# Nanobody substitutions against a YCII-related domain-containing protein

An arginine projects from a strand of the target, a YCII-related domain-containing protein from the Terrabacteria group. It places a positive charge in a site otherwise notable for hydrophobic side chains and glutamates.

Target sequence: MEYLYRLTLIKRLLKEENWTKADEKIVTDHFHHLKSWTEEGKVVMAGRTTNEDASQFGIVIFYATNAQEAEHMMNEDPAIKKGIMKGELFPFKIALQG

Starting nanobody: QVQLQESGGGLVQAGGSLRVSCAASGRGFFIDDAAWFRQAPGKEREFLAAMSLGGRASYGDSVRGRFTISRDYAKNSVDLQLDGLRPEDTAVYYCAAEISRGLVSPGGSKIYWGQGTQVTVSS

The predicted pose of the binder on its target:
């Protein structure tokens, strides 16, 4: 079953001067976590919008057996778990894929 | 402070191979789209190859089939394998890349250039 979660940064991190070394480690762990899931076939794709304003967001399209597992998987994302990003989960359907 | 740095240049005999690497410094920064260029003395900078963040590669006509671009996510690098080198490949090799915070990057991404790495091919 396909699911999507949308990622947004917390307000503090919208300004580069507010990033701490701990934040930087978390975003690095987040990227490698999603890369690992992509290699395992759990994630179909991950990406972001390229607008530069505060409305920018990321997406993760992935497989889960049900909505409860999908929410658990979303909350395992290091960026969500450690609170530098907010996630919003949606049931999803892949209509076309290149 | 984030920087791009090229490495792997050197002196090699014609027909030989080198691997040049372009790495971003700085924890929490990632190479997005990247490209390799070269410039010989008195010549204009020449596009060689590009690699998108998603892994799509493209090549300039003069190097297609001889050079291979690749990405190493663990090293946060974009590398160029230079095979079948000829004396006319002698140049300074530069990388340029967009660097961002990854899946969410406030303020977008910025283009950086490295300082270059010298490749010299002897006849």
């Amino acid at each position: 079953m396909e699911y999507l979660y949308r990622l947004t940064l917390i307000k503090r991190l919208l300004k580069e001067e507010n990033w701490t070394k701990a934040d930087e480690k978390i975003v690095t762990d987040h990227f490698h976590h999603l890369k690992s899931w992509t290699e395992e076939g759990k994630v179909v794709m991950a990406g972001r919008t390229t607008n530069e304003d505060a409305s920018q967001f990321g997406i993760v399209i992935f497989y889960a057996t049900n909505a409860q597992e999908a929410e658990h998987m979303m909350n395992e994302d290091p960026a969500i778990k450690k609170g530098i990003m907010k996630g919003e989960l949606f049931p999803f359907k892949i209509a076309l894929q290149g | 402070q984030v920087q791009l740095q090229e490495s792997g240049g050197g002196l090699v005999q014609a027909g030989g191979s080198l691997r040049v690497s372009c790495a971003a410094s700085g924890r929490g920064f990632f190479i997005d789209d990247a490209a390799w260029f070269r410039q010989a003395p008195g010549k204009e900078r020449e596009f060689l190859a590009a690699m998108s963040l998603g892994g799509r590669a493209s090549y300039g006509d003069s190097v297609r089939g001889r050079f291979t671009i690749s990405r190493d996510y663990a090293k946060n690098s974009v590398d160029l394998q230079l095979d079948g080198l000829r004396p006319e490949d002698t140049a300074v090799y530069y990388c340029a890349a967009e660097i961002s915070r990854g899946l969410v990057s406030p303020g977008g991404s910025k283009i950086y250039w490295g300082q270059g790495t010298q490749v010299t091919v002897s006849s």

Nothing here is measured: structures and outcomes alike are computed predictions. Numbering runs sequentially along each chain and follows no antibody scheme.

At the start, target Arg48 forms a salt bridge with binder Asp32 in CDR1 and also meets Ser100, Gly102 and Ser105 in CDR3. Each round modifies the running best, and its substitutions are carried forward only if the variant scores higher.

## Round 1: p.Leu103Ile and p.Gly108Thr

Both substitutions lie in CDR3, where Leu103 rests against target Phe31, Leu34 and Ala46, and Gly108 grazes target Glu52 and Gln56. Predicted affinity rises, and the variant becomes the running best.

Ile103 sits against target His30 and Phe31, and Thr108 against target Glu52. A backbone hydrogen bond to that glutamate now comes from binder Ser109 instead of Gly107. The branched side chains may fit more closely, but their contributions cannot be separated.

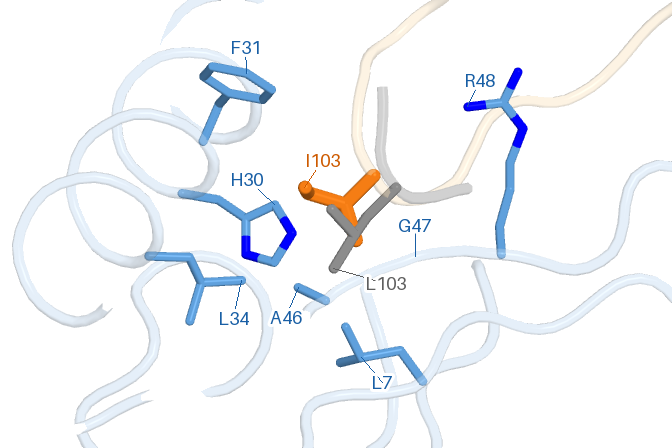
Binder p.Leu103Ile near target His30, Phe31 and Leu34, with the old side chain gray, the new one orange and target residues blue. These views use one predicted model apiece and draw its polar contacts as dashes; the discussion ignores those that don't recur across predictions.

## Round 2: p.Gly28Ser

Serine replaces CDR1 Gly28, which skims Glu24, Val27 and Thr28 on a target helix. The variant scores far below the running best.

Ser28 makes a backbone hydrogen bond to target Glu24, while binder Pro106 leaves target Glu16 and Trp19. The loop may need glycine's small size or backbone freedom beside this helix.

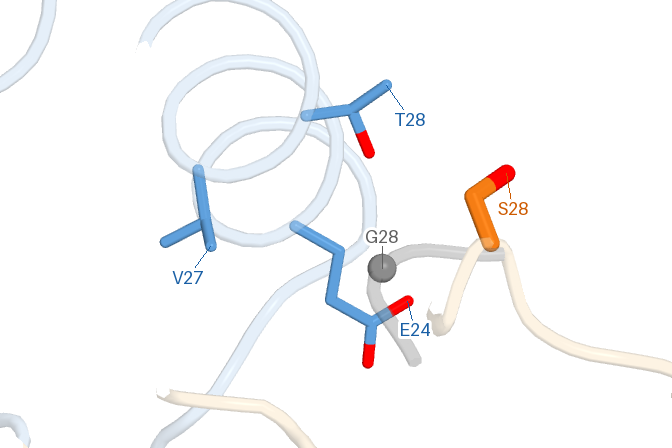
Binder p.Gly28Ser beside target Glu24, Val27 and Thr28.

## Round 3: p.Phe30Ile

CDR1 Phe30, lying against target Thr28 and Phe31, becomes isoleucine. This design is predicted to bind better and takes over as the running best.

Ile30 keeps only the Phe31 contact. Binder Arg101, Ile103 and Pro106 gain target Val27, Leu34 and Gln56 respectively, though other contacts lapse, including Arg101's salt bridge to target Glu24. A smaller hydrophobic group plausibly lets CDR3 settle against the helix.

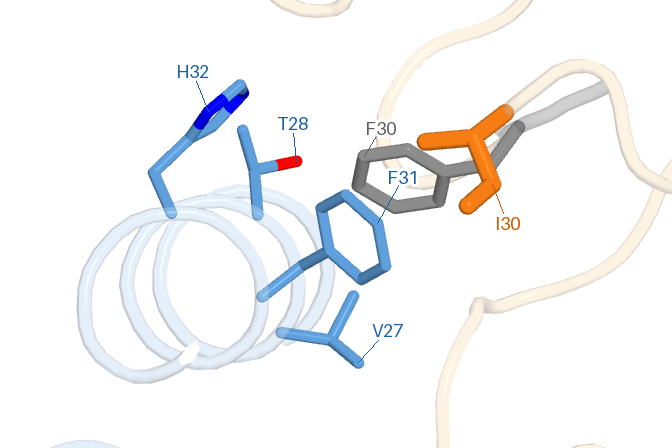
Binder p.Phe30Ile with target Thr28, Phe31 and His32.

## Round 4: p.Arg101Tyr and p.Gly107Leu

In CDR3, Arg101 pairs with target Glu16 and leans on target Trp19 and Val27, while Gly107 hydrogen-bonds through its backbone to target Glu52. With tyrosine and leucine in their places, predicted affinity falls sharply.

Tyr101 keeps Trp19 but offers Glu16 only a hydrogen bond. Leu107 trades Glu52 for target Leu14, Asp53 and Gln56. Losing either the charge pair or the backbone bonding could be responsible.

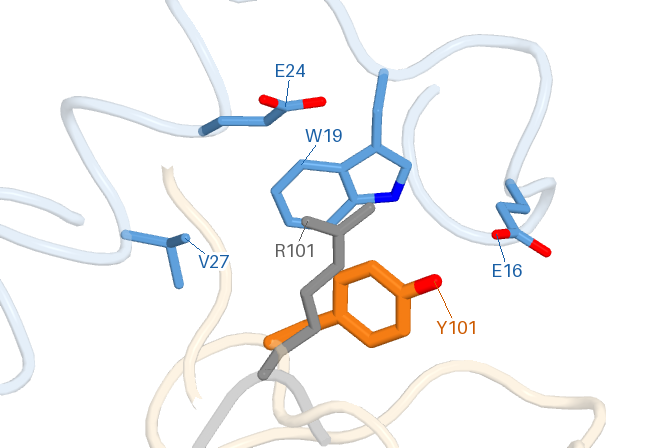
Binder p.Arg101Tyr among target Glu16, Trp19, Glu24 and Val27.

## Round 5: p.Gly28Met and p.Thr108Lys

Long side chains replace binder Gly28, which brushes the target helix, and Thr108, now only just in reach of target Glu52. The result is much inferior by the score.

Met28 contacts target Thr28 and forms a backbone hydrogen bond to it. Lys108 lies against Glu52 without a salt bridge, and binder Gly107 loses its bonds there. Removing Gly28 may be enough to explain the drop, given round 2.

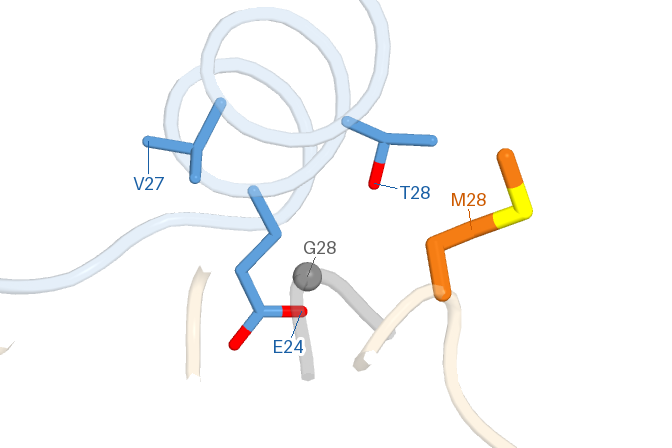
Binder p.Gly28Met alongside target Glu24, Val27 and Thr28.

## Round 6: p.Pro106Trp and p.Gly107Leu

This pair enlarges CDR3 Pro106, nestled against target Leu9, Leu14 and Gln56, and Gly107, bonded to target Glu52. The variant is predicted to bind far worse.

Trp106 spreads over target Leu14 and the loop around Asp53, adding hydrogen bonds but leaving Leu9. Leu107 moves from Glu52 to target Glu16. Proline and glycine probably support a loop shape worth more than the added contact.

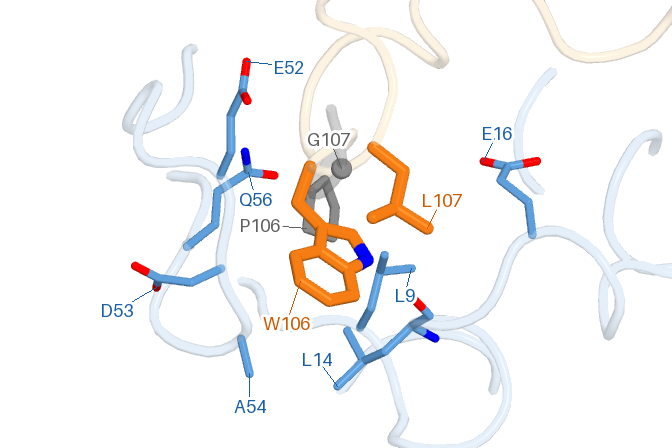
Binder p.Pro106Trp and p.Gly107Leu with target Leu9, Leu14, Glu16, Glu52 and Gln56.

## Round 7: p.Gly54Ser and p.Ser109Leu

CDR2 Gly54 has no lasting contact with the target, while CDR3 Ser109 rests on target Glu52. The doubly substituted design scores above the running best and replaces it.

Ser54 still has no steady partner, and Leu109 merely grazes target Arg48. Binder Thr108, however, now presses on Glu52 and hydrogen-bonds to it, while Gly107 keeps only its bond to that residue's backbone. The benefit may be indirect and cannot be assigned to either substitution.

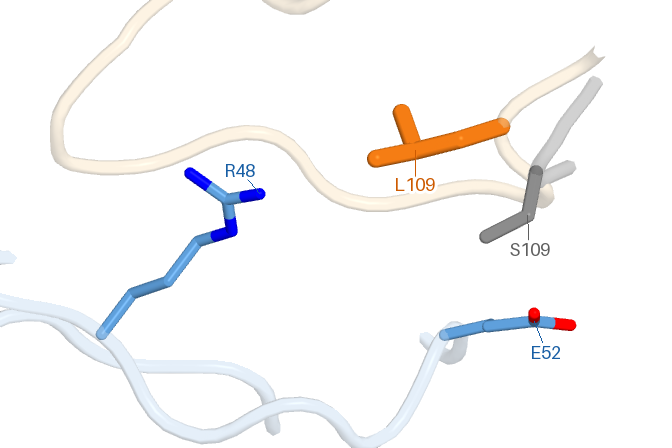
Binder p.Ser109Leu near target Arg48 and Glu52.

## Round 8: p.Ile30Leu and p.Thr108Tyr

Binder Ile30, on target Phe31, becomes leucine, and Thr108, bonded to target Glu52, becomes tyrosine. Predicted affinity falls steeply.

Leu30 preserves the Phe31 contact. Tyr108 leaves Glu52 for a faint touch on target Glu16, and binder Gly107 loses its backbone bond too. This suggests that the ring fits poorly at the target loop, although it is not tested alone.

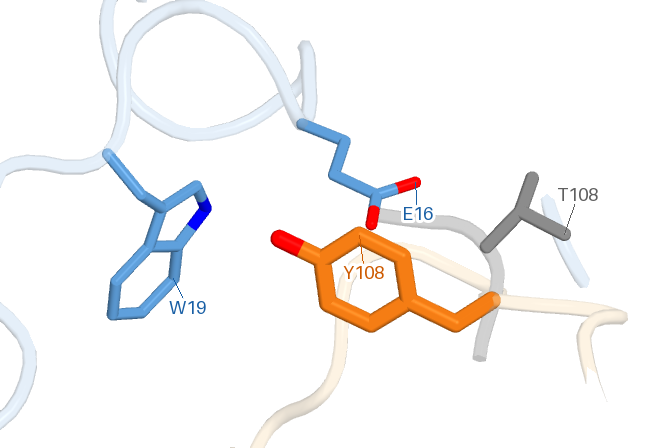
Binder p.Thr108Tyr near target Glu16 and Trp19, with the old binder laid onto the new pose.

## Round 9: p.Ser100Gly and p.Ile103Thr

Both CDR3 residues shrink: Ser100, in light contact with target Arg48, and Ile103, seated on target His30, Phe31 and Leu34. The design scores far below the running best.

Gly100 has no stable contact, and Thr103 only skims Phe31 and Arg48. Threonine likely covers the hydrophobic patch poorly, and glycine may also loosen the loop.

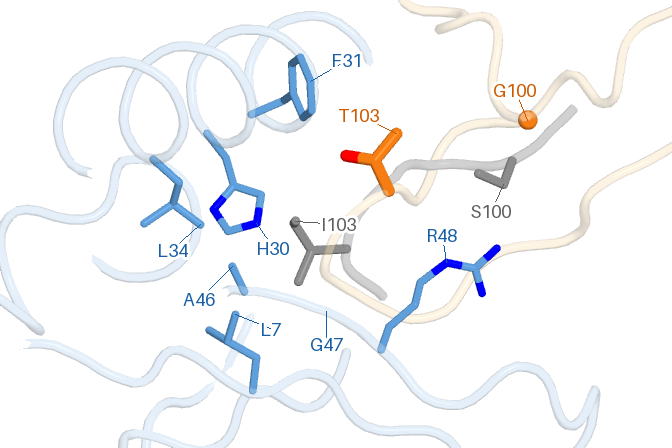
Binder p.Ile103Thr and p.Ser100Gly with target His30, Phe31, Leu34 and Arg48.

## Round 10: p.Val104His

Histidine replaces CDR3 Val104, which sits against the target's strand residues Leu7 and Met85. Predicted binding is much worse.

His104 keeps Met85 but exchanges Leu7 for target Leu9 and Gln56, and binder Ser105 slips off target Arg48. A larger, polar ring seems ill suited to this nonpolar spot.

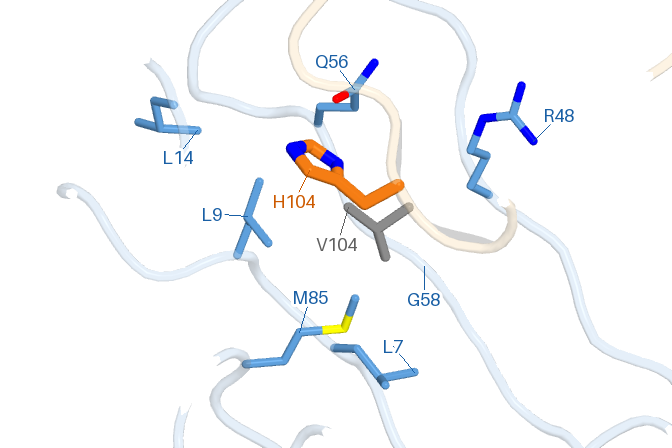
Binder p.Val104His among target Leu7, Leu9, Gln56 and Met85.

## Round 11: p.Ser100Asn

CDR3 Ser100, at the fringe of target Arg48, swaps its hydroxyl for a larger amide. By the score, the variant is far inferior.

No reliable arrangement of the complex emerges, so contacts cannot explain the result. Limited room beside Arg48 is one possibility.

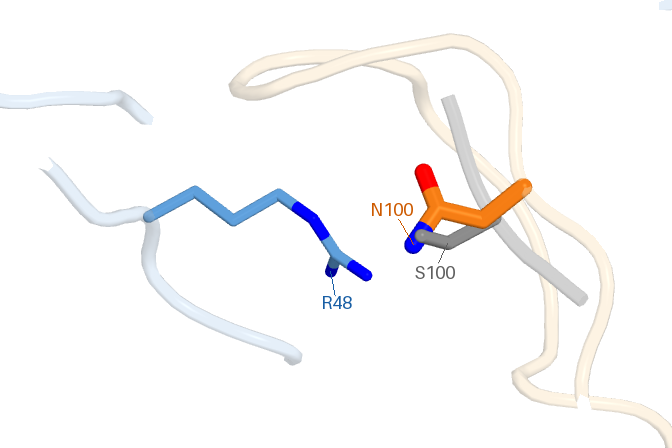
Binder p.Ser100Asn and target Arg48.

## Round 12: p.Gly28Arg and p.Gly102Tyr

Bulky residues replace binder Gly28, next to the target helix, and Gly102, whose backbone hydrogen-bonds to target Arg48. Predicted affinity falls a long way.

The nanobody cannot be placed with confidence. Crowding at either former glycine is plausible, but there are no dependable contacts to confirm it.

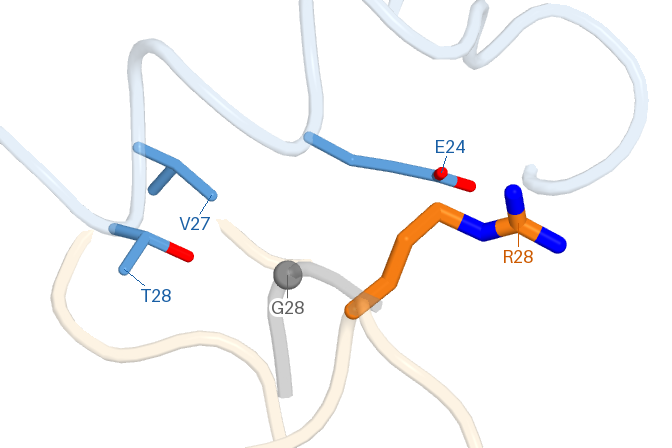
Binder p.Gly28Arg near target Glu24, Val27 and Thr28, with the variant laid onto the earlier design's pose.

## Round 13: p.Leu53His

CDR2 Leu53, which lies against target Phe31, becomes histidine. The variant is predicted to bind far worse than the running best.

Its position on the target is uncertain, leaving the cause open. Leucine's earlier contact suggests that Phe31 favors a nonpolar neighbor here.

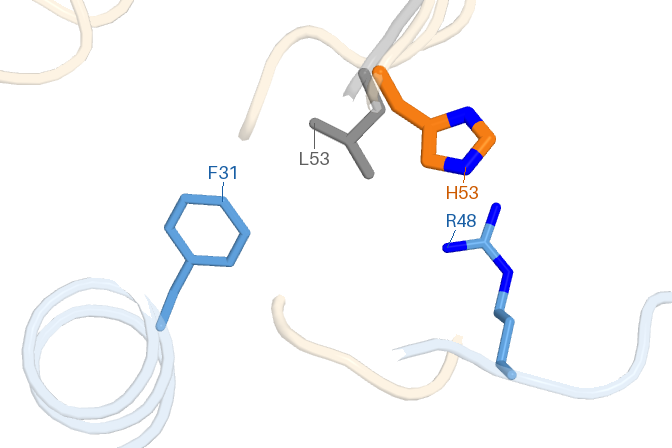
Binder p.Leu53His near target Phe31 and Arg48, with the variant superimposed on the earlier design's pose.

## Round 14: p.Ile30Arg and p.Ser105Pro

Binder Ile30 touches target Phe31, while Ser105 rests on target Arg48 and makes a backbone hydrogen bond to target Gln56. Changed to arginine and proline, they give a design that scores far below the running best.

Both positions keep those contacts, and Arg30 adds a hydrogen bond to target His32. Elsewhere, binder Leu53, Pro106 and Gly107 lose contacts with target Phe31, Gln56 and Glu52 respectively. Either the long charged side chain or the stiffer backbone may displace its neighbors.

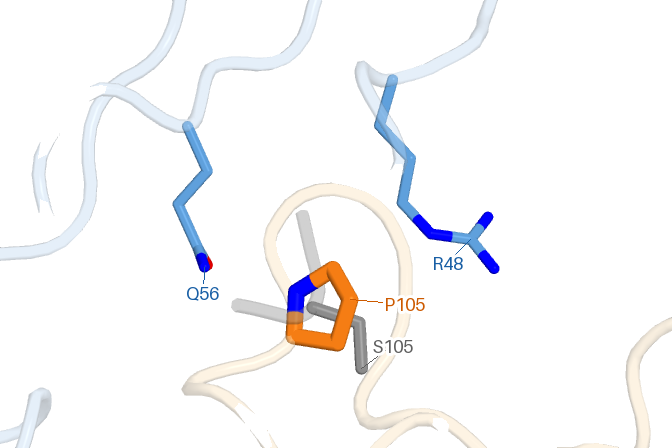
Binder p.Ser105Pro beside target Arg48 and Gln56.

## Round 15: p.Asp32Asn and p.Gly102Asp

This pair moves a negative charge from binder Asp32, the salt-bridge partner of target Arg48, to position 102, where glycine bonds to the same arginine through its backbone. A large fall in predicted affinity follows.

Asn32 disengages. Asp102 keeps the backbone bond and hydrogen-bonds to target His30, but lies against target Val27 and Phe31. The missing salt bridge and a charge in nonpolar surroundings are both likely costs.

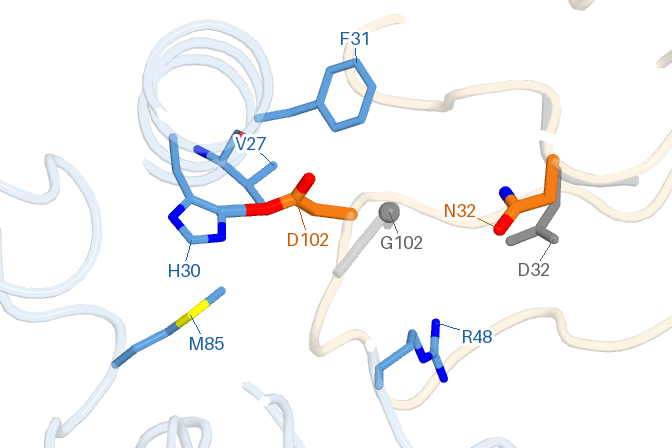
Binder p.Gly102Asp and p.Asp32Asn with target Val27, His30, Phe31 and Arg48.

## Round 16: p.Phe29Lys and p.Asp32Trp

In CDR1, lysine replaces Phe29, which scarcely reaches target Glu16, and tryptophan replaces Asp32, paired with target Arg48. The design is greatly inferior by the score.

Lys29 gains a salt bridge to Glu16. Trp32 lies on Arg48 without balancing its charge, and binder Gly102 loses its bond there. The new contacts apparently cannot compensate for the disturbance around Arg48.

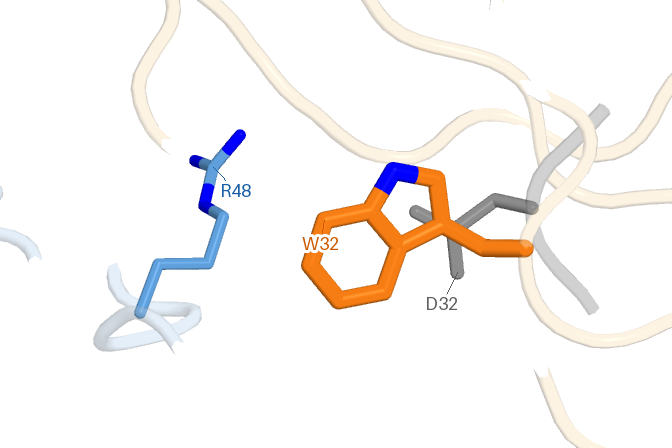
Binder p.Asp32Trp next to target Arg48.

## Round 17: p.Asp32Val

Binder Asp32, the charge partner of target Arg48, now changes alone, to valine. Predicted affinity falls heavily.

Val32 finds no steady partner, and binder Gly102 and Ser105 also lose their contacts with Arg48. The aspartate may therefore both pair with the arginine and position it for CDR3, which also fits the asparagine and tryptophan variants.

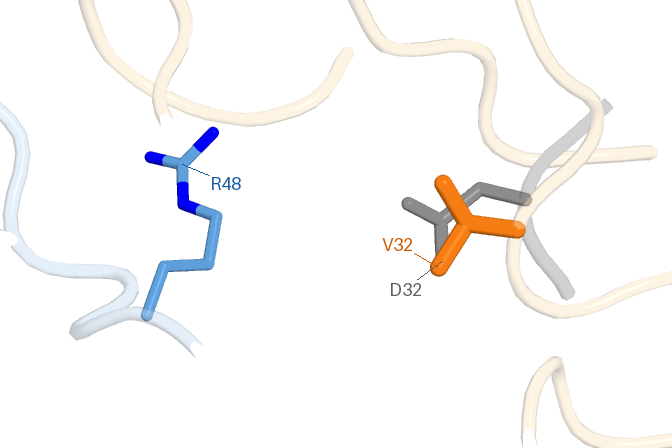
Binder p.Asp32Val with target Arg48.

## Round 18: p.Gly28Thr

Threonine takes the place of binder Gly28, which lightly touches target Glu24, Val27 and Thr28. This variant scores far below the running best.

The new residue forms a backbone hydrogen bond to target Thr28, but binder Arg27 stops leaning on target Glu24, and Gly107 loses its bond to target Glu52. As with serine, a side chain here seems to disturb contacts as far away as CDR3.

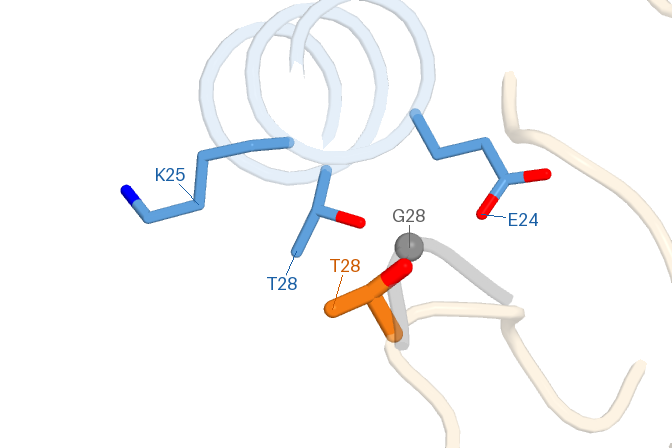
Binder p.Gly28Thr by target Glu24, Lys25 and Thr28, with the old binder laid onto the new pose.

## Round 19: p.Gly28Asn and p.Ser105Asn

Asparagine replaces both binder Gly28, skimming the target helix, and Ser105, which engages target Arg48 and Gln56. The design is predicted to bind much worse.

Asn28 makes a backbone hydrogen bond to target Thr28, Asn105 retains only a trace of serine's contacts, and binder Gly107 loses its bond to target Glu52. This fits a preference for glycine at 28, though position 105 may contribute.

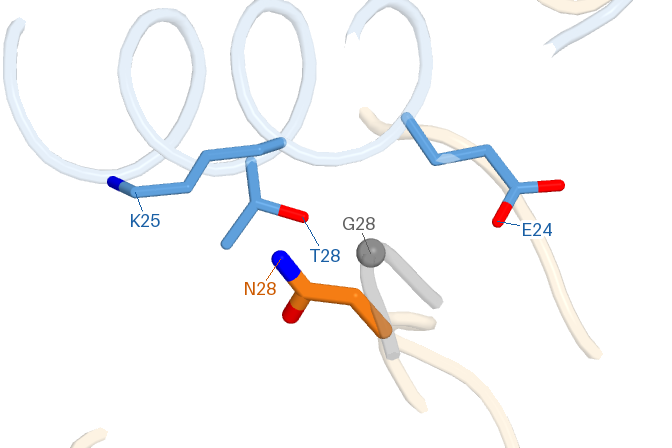
Binder p.Gly28Asn by target Glu24, Lys25 and Thr28, with the old binder superimposed on the new pose.

## The overall best: p.Phe30Ile, p.Gly54Ser, p.Leu103Ile, p.Gly108Thr and p.Ser109Leu

The best design combines the substitutions of rounds 1, 3 and 7. It is predicted to bind far better than the starting nanobody, with a confidently modelled interface.

Final sequence: QVQLQESGGGLVQAGGSLRVSCAASGRGFIIDDAAWFRQAPGKEREFLAAMSLSGRASYGDSVRGRFTISRDYAKNSVDLQLDGLRPEDTAVYYCAAEISRGIVSPGTLKIYWGQGTQVTVSS

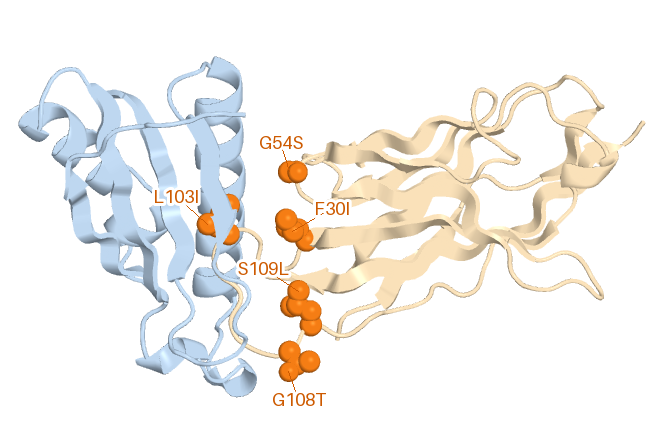
The final complex, with the target pale blue, the binder pale orange and side chains that differ from the start as orange spheres.

## What the predictions favor

At target Arg48, the predictions favor a negative charge from binder Asp32, with small residues at 100, 102 and 105. Binder Arg27 and Arg101 supply positive partners for target Glu24 and Glu16.

The hydrophobic surface is best served by moderately sized aliphatic side chains. Binder Ile30, Leu53 and Ile103 gather around target Phe31, joined by framework Tyr73, while Val104 covers target Leu7 and Met85. Binder Pro106 rests on target Leu9 and Leu14, and the Gly107 backbone and Thr108 hydrogen-bond to target Glu52.

Single substitutions argue against a side chain at binder position 28, loss of the acid at 32, asparagine at 100, and histidine at 53 or 104. Paired substitutions, less conclusively, argue against bulk at 102 and 106–108 and a small polar residue at 103. Added contacts generally do not pay in these predictions when they disturb those already made with target Arg48, Phe31 and Glu52.